The binder, a nanobody, covered a surface of strands and adjoining loops on a DUF2188 domain-containing protein from Actinomycetes, where exposed hydrophobic side chains lay among acidic and basic ones. All structures and binding outcomes described here were predicted by computation, and none came from an assay.

Target sequence: MTVTRTRFTERRAPCGKLRGGEHYETRDDQGLTSDQMLFDCGCKVSREEYHDGSVEHIAVRHDGRLVSHETIGEHGA

Starting nanobody sequence: QVQLQESGGGLVQAGGSLRLSCTTSGFTSDYYIMSWFRQAPGEEREFVGAISSRGDDTDYADSVKGRFTISRDNAKNTFYLQMNSLKTEDTAVYYCAKLDFTVDDGRLRSHTYWGQGTQVTVSS

This is the structural model for those sequences.
């Protein structure tokens, strides 16, 4: 597994505000990636790849409220 | 298991100062963000400010910039919110929160832990 961390200075967070934060990219032993953006306020956006070829996108506000949850491909809900 | 406890709330006159504390236990991650939120009656919980575990990276809501400061004391596992020049609109229940990152089955996961809250009341 590898983890790459980069900082961003201004992106739109799930709370609607422009915030800085950190982007984490991880890659497992099979080459599947997981991307998480962690905003300085605590909002997060994630994108995860699965073995069946599907991709999941999730956006959560800093207070834990789910803003969006979307799956593309065969992974299922 | 992560536990958070806020303290230091109370009644204070406008223009005054107050320091809130958030004592933490049960750390399980290499990276986390400690945040303060507040909620007035009938309103949504509002972001106040945050500090990352990797250094001095902080973020504050525009409404509190220049008046509030977040700091930490690693020896006591405690995070603080120093509130200066308080206004009546700062009246709210203040919550401490911790956003942890962990590695689970080759993936980086996150979880938010919340404290119970402490009341701050600013009188004019």
């Amino acid at each position: 597994m590898t983890v790459t961390r980069t900082r961003f200075t201004e992106r739109r967070a799930p709370c609607g505000k422009l915030r800085g934060g950190e982007h984490y990219e991880t890659r497992d032993d099979q080459g599947l990636t997981s991307d998480q953006m962690l905003f300085d306020c605590g909002c997060k956006v994630s994108r995860e790849e699965y073995h069946d070829g599907s991709v999941e996108h999730i956006a959560v506000r800093h207070d834990g409220r789910l803003v969006s949850h979307e799956t593309i491909g065969e992974h299922g809900a | 298991q992560v536990q958070l406890q806020e303290s230091g709330g109370g009644l204070v006159q406008a223009g005054g100062s107050l320091r809130l504390s958030c004592t933490t236990s049960g750390f399980t991650s290499d990276y986390y963000i400690m945040s303060w939120f507040r909620q007035a009656p009938g309103e949504e919980r509002e972001f106040v400010g945050a500090i990352s575990s990797r250094g001095d990276d902080t973020d504050y809501a525009d409404s509190v910039k220049g008046r509030f400061t977040i700091s930490r004391d690693n020896a006591k596992n405690t995070f603080y919110l120093q509130m200066n020049s308080l206004k009546t609109e700062d009246t709210a229940v203040y919550y401490c929160a911790k956003l942890d990152f962990t590695v689970d089955d080759g993936r980086l996961r996150s979880h938010t832990y919340w404290g119970q809250g402490t009341q701050v009341t600013v009188s004019s």

Residues were numbered sequentially along each chain, without an antibody numbering scheme. Each round made replacements in the template, the best design up to that point, and compared the variant with it.

Round 1 made D59W in CDR2 and left the ranking about the same. Asp59 had formed a salt bridge with target Arg19 while lying near the like-charged Asp40. In a different pose, tryptophan touched target Arg5 and hydrogen-bonded to Glu22, apparently an even trade.

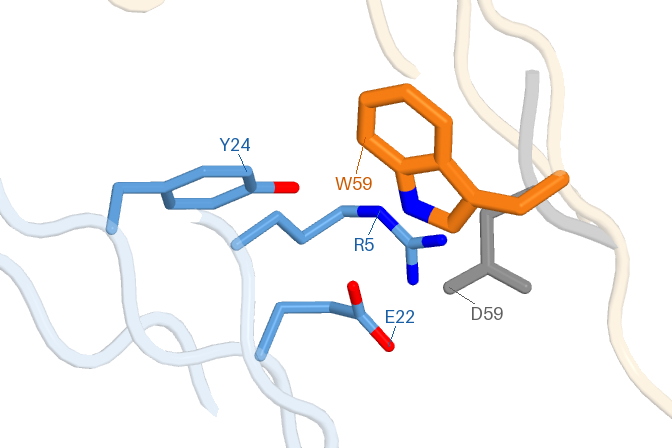
D59W with target Arg5, Glu22 and Tyr24, showing the old side chain in gray, the new in orange and the target in blue. These views use one predicted model apiece and draw its polar contacts as dashes; a bond that most other predictions lack is treated as absent in the text.

R107H, in CDR3, made little difference to the modelled interaction in round 2. Arg107 had paired with target Glu48 and rested on Tyr50. The variant could not be placed reliably, so contacts did not explain the tolerance.

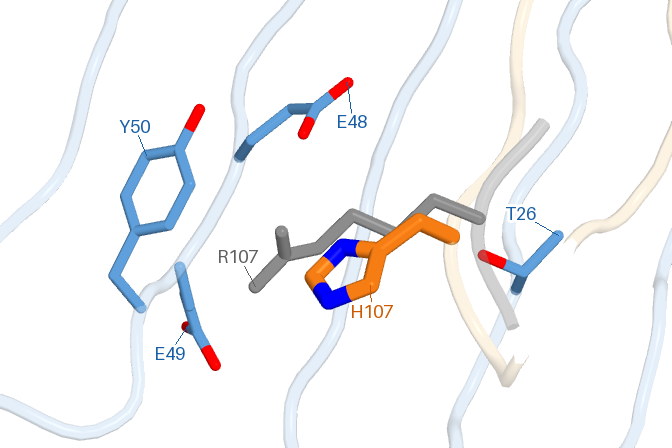
R107H near target Glu48, Glu49 and Tyr50.

In round 3, L99R in CDR3 ranked higher and became the template. Leucine had lain against target Leu38 and Gly42. Arginine still touched Gly42 and hydrogen-bonded to the target backbone at Phe39, Gly42 and Cys43. Its long side chain, tipped with hydrogen-bond donors, probably satisfied carbonyls that leucine could not.

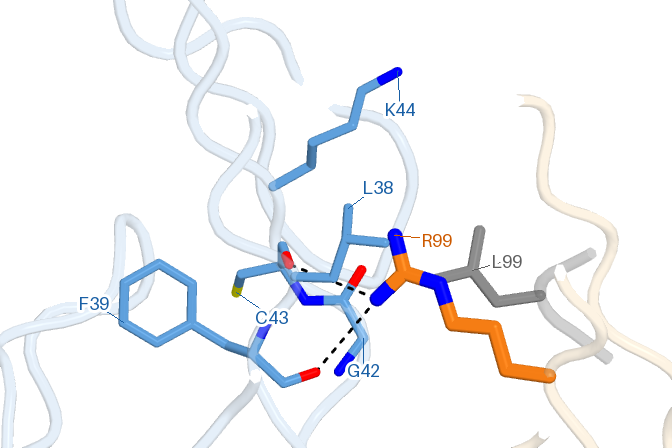
L99R with target Leu38, Phe39, Gly42 and Cys43.

Round 4 combined S35D in CDR1 with D57N in CDR2, and the modelled interaction got weaker. Ser35 had bonded to the backbone of target Asp40, and Asp57 had touched target Arg7. No dependable pose emerged. A new carboxylate near Asp40 may have been repelled, but neither replacement was tested alone.

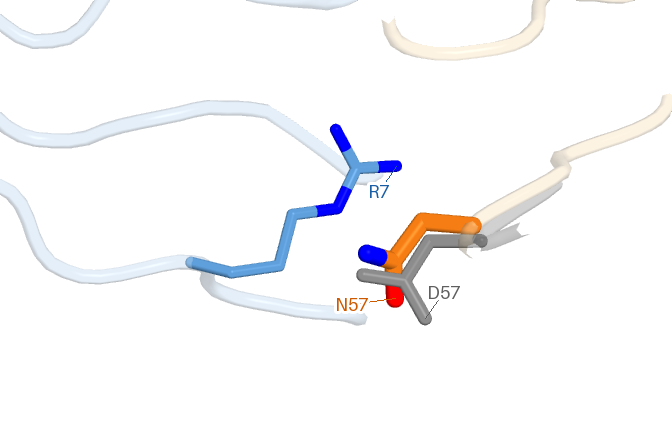
D57N beside target Arg7.

I33A in CDR1 and D57R in CDR2 together ranked far lower in round 5. Ile33 had only grazed target Leu38 and Asp40, while Asp57 lay against target Arg7. The variant's placement was uncertain, leaving lost bulk and repulsion between arginines as possible causes.

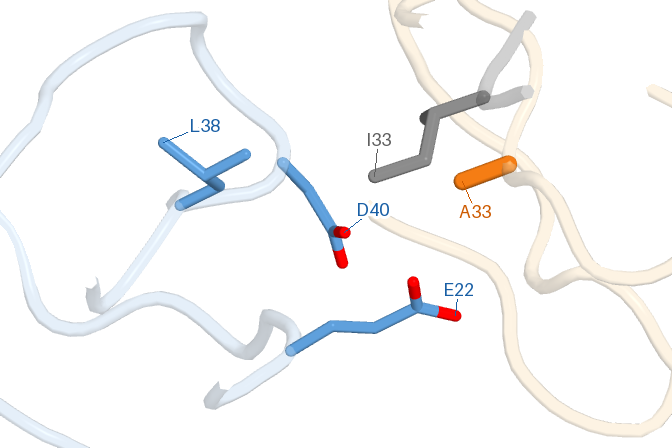
I33A with target Glu22, Leu38 and Asp40.

D59N, in round 6, was predicted to stabilize the complex and was carried forward. Asp59 had bonded to the backbone of target Gly20 but remained close to Asp40. With the pose shifted, asparagine hydrogen-bonded to target Arg19, His62 and the Cys41 backbone, and binder Asp30 gained a salt bridge to target Arg5. The neutral amide probably relieved repulsion while supplying a donor that aspartate lacked.

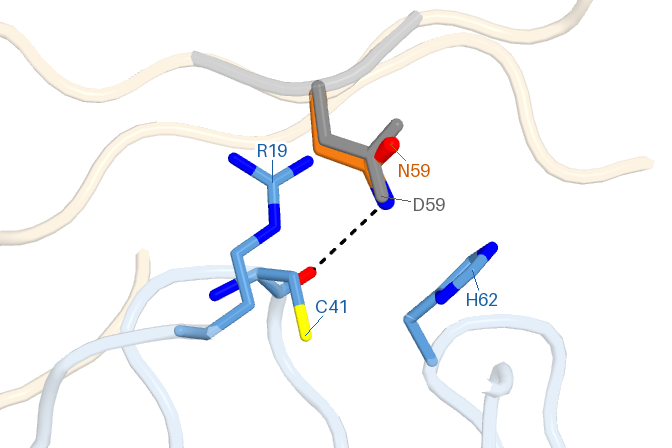
D59N among target Arg19, Cys41 and His62.

Round 7 introduced S110L in CDR3, with no appreciable change in rank. Serine had hydrogen-bonded to target Lys44. Leucine gave up that bond and lay against both Lys44 and Leu38, so the added nonpolar contact may have just offset the loss.

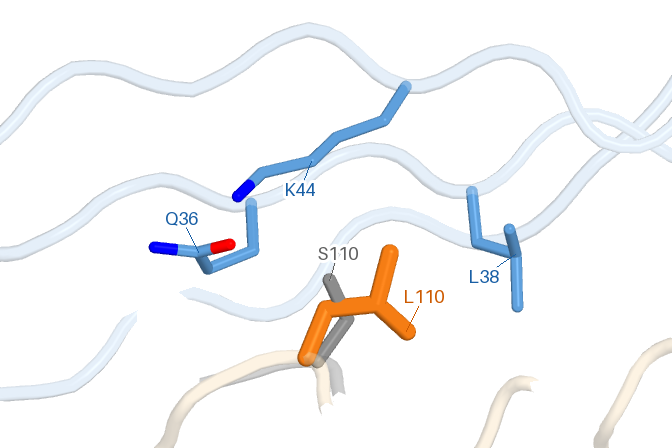
S110L with target Gln36, Leu38 and Lys44.

With S52N in CDR2, the modelled interaction became much weaker in round 8. The small serine had sat against target Asp40. Asparagine may have been hard to accommodate in this template, although there was no trustworthy pose to show why.

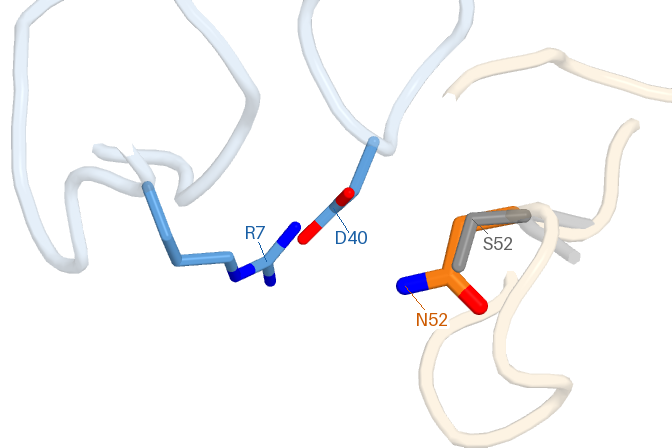
S52N near target Arg7 and Asp40.

The N59I variant of round 9 ranked lower. Isoleucine touched target Arg19, Cys41 and His62, the same partners as asparagine, but made none of its hydrogen bonds. This suggested that the site favored polar bonding beyond the mere removal of a negative charge.

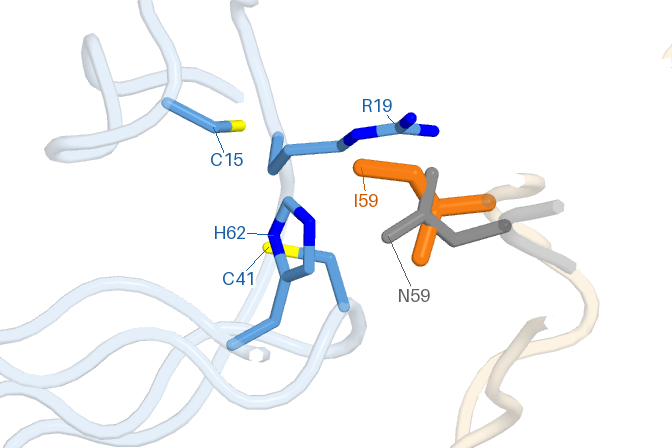
N59I with target Arg19, Cys41 and His62.

Round 10 paired Y31R in CDR1 with G106F in CDR3 and was predicted to destabilize the complex greatly. Tyr31 had hydrogen-bonded to target Asp40 and the backbone of Leu38 and Asp40. Arginine traded these bonds for a salt bridge to target Glu22, while Phe106 lay on target Met1 and bonded through its backbone to Thr26. The pose shifted, and the new contacts seemingly failed to make up for the tyrosine's network, though either replacement could have been responsible.

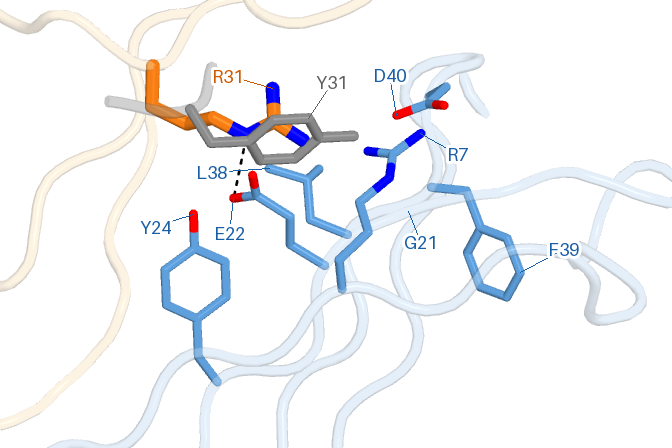
Y31R with target Glu22, Leu38 and Asp40.

L108Y in CDR3 ranked far below the template in round 11. Leucine had rested on the target's strand residues Tyr24 and Thr26. The variant had no reliable placement, but a larger, rigid ring may have fitted that surface poorly.

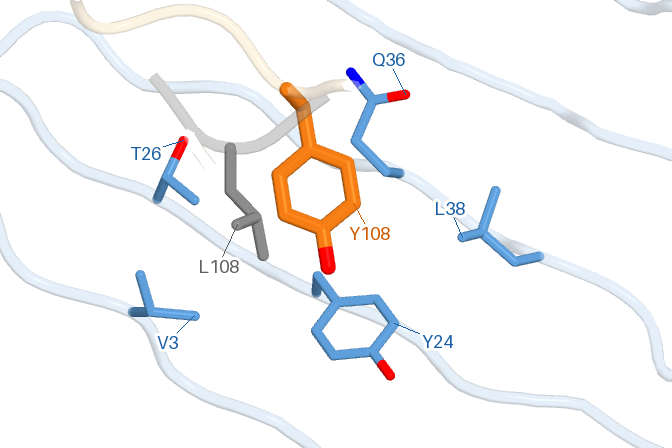
L108Y near target Tyr24, Thr26 and Gln36.

In round 12, S52N and S110L together strengthened the modelled interaction, and both entered the template. Asn52 added a hydrogen bond to target Asp40, and Leu110 again exchanged serine's bond to target Lys44 for contact with Leu38 and Lys44. On the same template, S52N alone had ranked far lower and S110L alone had been neutral, so the gain depended on the combination. Leucine may have steadied a pose in which asparagine could reach its partner.

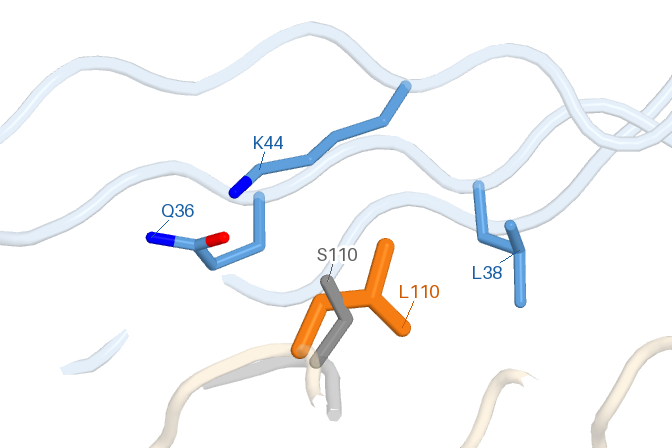
S110L beside target Gln36, Leu38 and Lys44.

L110F ranked level with the template in round 13. The ring kept leucine's contacts with target Leu38 and Lys44 and reached Gln36, but binder Phe101 lost its own contact with Leu38. The two rings may have competed for one patch.

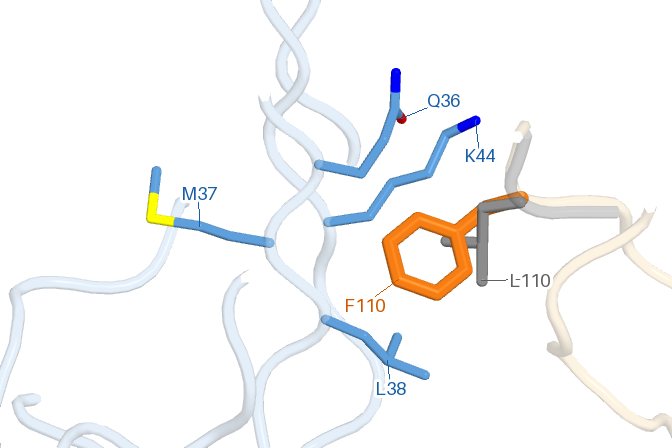
L110F with target Gln36, Leu38 and Lys44.

Round 14 tested F101Y in CDR3, and predicted stability hardly moved. Tyrosine preserved the ring's contacts with target Tyr24, Gln36 and Leu38 and added a bond to the Glu22 backbone. Binder Arg107 meanwhile lost its links to target Asp28 and Thr33, perhaps cancelling the benefit.

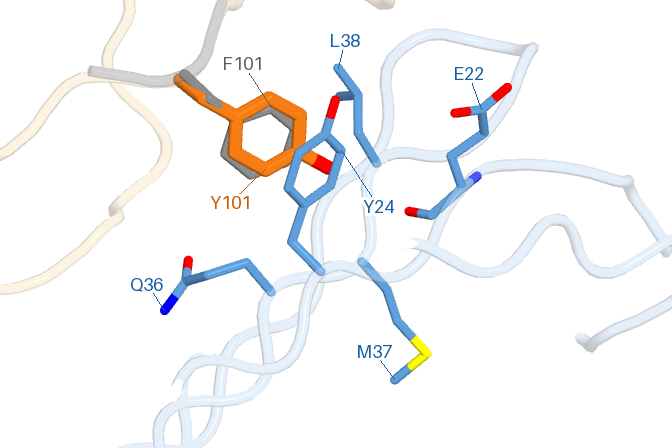
F101Y with target Glu22, Tyr24, Gln36 and Leu38.

The CDR3 pair R107Y and L110Y ranked higher in round 15 and was adopted. Position 107 gave up salt bridges to target Asp28 and Glu48, along with bonds to the target backbone, to lie against Met1. Tyr110 kept contact with target Lys44 but not Leu38. These local changes did not readily explain the gain. It may have arisen elsewhere, as binder Tyr31 and Arg99 picked up bonds to the backbone of target Leu38 and His62, respectively.

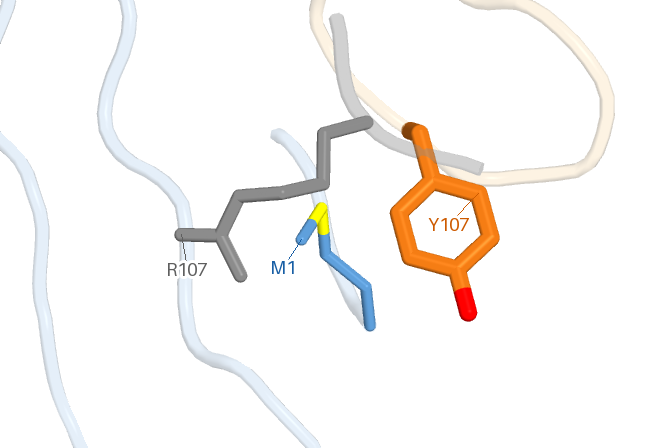
R107Y beside target Met1.

D57P sharply weakened the modelled interaction in round 16. Asp57 had formed a salt bridge with target Arg19, despite lying near Asp40, whereas proline only brushed target Arg7. The pose moved, and binder Asp30 lost its salt bridge to target Arg5. Both the missing charge and proline's constraint on the CDR2 backbone could have contributed.

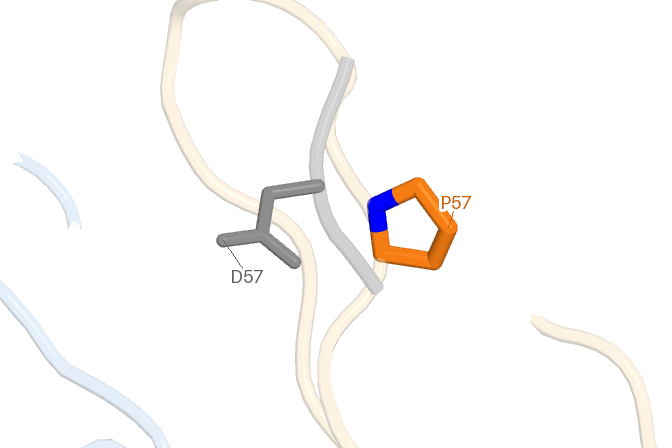
D57P, with no target residue near enough to be drawn.

Round 17 brought Y31N together with N59E, and the variant ranked far lower. Asn31 touched target Glu22 and bonded to Tyr24 but lacked tyrosine's hold on Leu38 and Asp40. Glu59 formed salt bridges with target Lys17 and Arg19 in place of hydrogen bonds to Cys41 and His62. The new charge pairs apparently did not repay the combined losses.

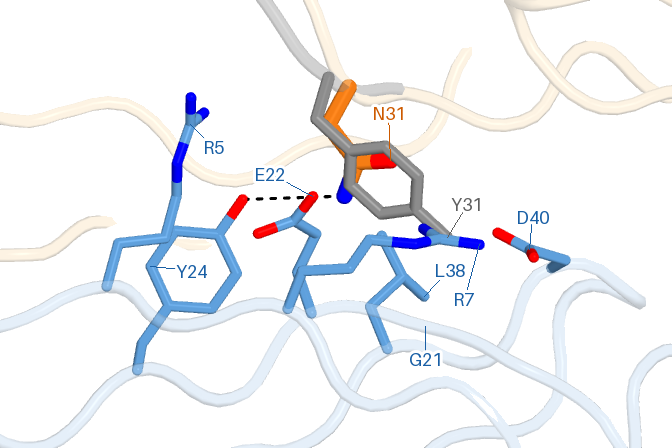
Y31N with target Glu22, Tyr24, Leu38 and Asp40.

F101Y, applied to the current template in round 18, was predicted to destabilize the complex severely. Phe101 had been nestled among target Tyr24, Gln36, Leu38 and Lys44, and the variant could not be positioned with confidence. Because the same replacement had been neutral in round 14, the binder's tyrosines at 107 and 110 may have left less room for a hydroxyl.

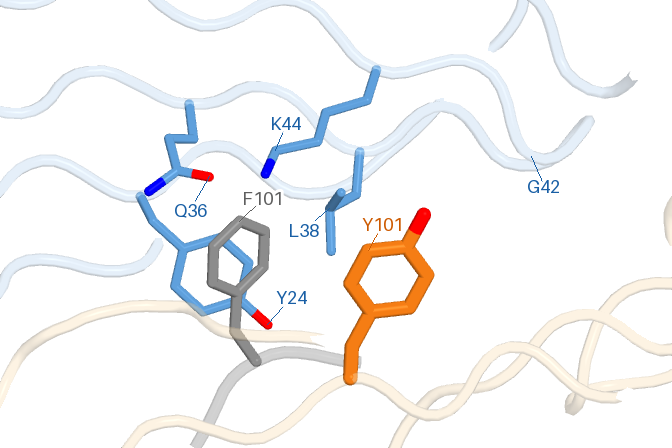
F101Y among target Tyr24, Gln36, Leu38 and Lys44.

In round 19, I33N with F101T made the modelled interaction much weaker. Ile33 had covered target Leu38, Asp40 and Gly42, whereas asparagine bonded to the Phe39 backbone. Of the target residues that Phe101 had touched, threonine retained only Tyr24. The pose shifted, plausibly because the pair stripped nonpolar cover from Leu38.

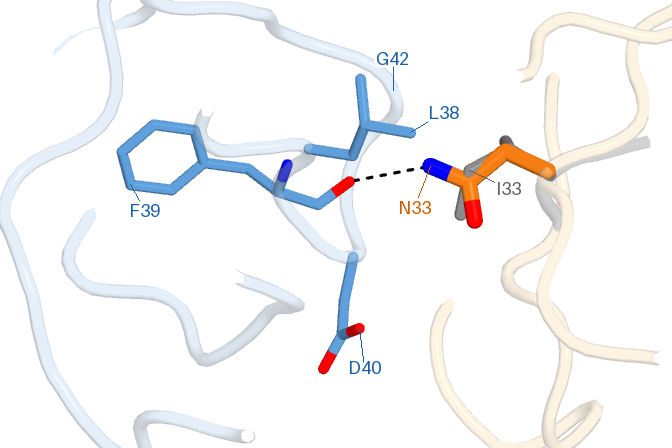
I33N with target Leu38, Phe39, Asp40 and Gly42.

The best design overall was the template from round 15, which differed from the start by S52N, D59N, L99R, R107Y and S110Y. It ranked far above the starting nanobody, and its interface was predicted with confidence.

Final sequence: QVQLQESGGGLVQAGGSLRLSCTTSGFTSDYYIMSWFRQAPGEEREFVGAINSRGDDTNYADSVKGRFTISRDNAKNTFYLQMNSLKTEDTAVYYCAKRDFTVDDGYLRYHTYWGQGTQVTVSS

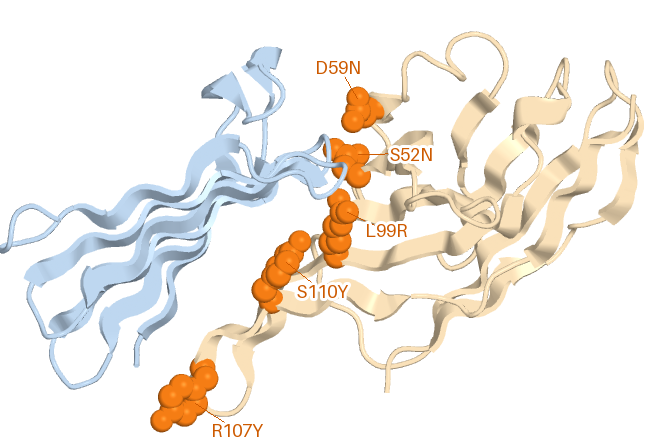
The final complex, with the target in pale blue, the binder in pale orange and side chains that differ from the start as orange spheres.

Taken together, the predictions favored a binder that hydrogen-bonded to the target's Leu38 to Gly42 segment and to His62, often through the target backbone. The clearest preferences were for a long donor, arginine, at binder position 99 and a neutral amide, asparagine, at 59. Binder Tyr31 and Asn52 both bonded to target Asp40, although asparagine at 52 was favored only alongside a larger residue at 110. On the target's strand patch of Tyr24, Thr26, Gln36 and Leu38, the preferred cover was nonpolar, supplied by binder Phe101, Leu108 and Ile33. Binder Asp30 and Asp57 paired with target Arg5 and Arg19, while positions 107 and 110 tolerated several side chains and ranked best as a pair of tyrosines.

The predictions disfavored proline at binder position 57, isoleucine in place of asparagine at 59, tyrosine at 108, and tyrosine at 101 once 107 and 110 were tyrosines. Every variant that replaced Tyr31 or Ile33 also ranked far lower, though each carried a second replacement. Variants that exchanged the central hydrogen bonds for salt bridges fared poorly, and a replacement's predicted effect in one template was an unreliable guide to its effect in another.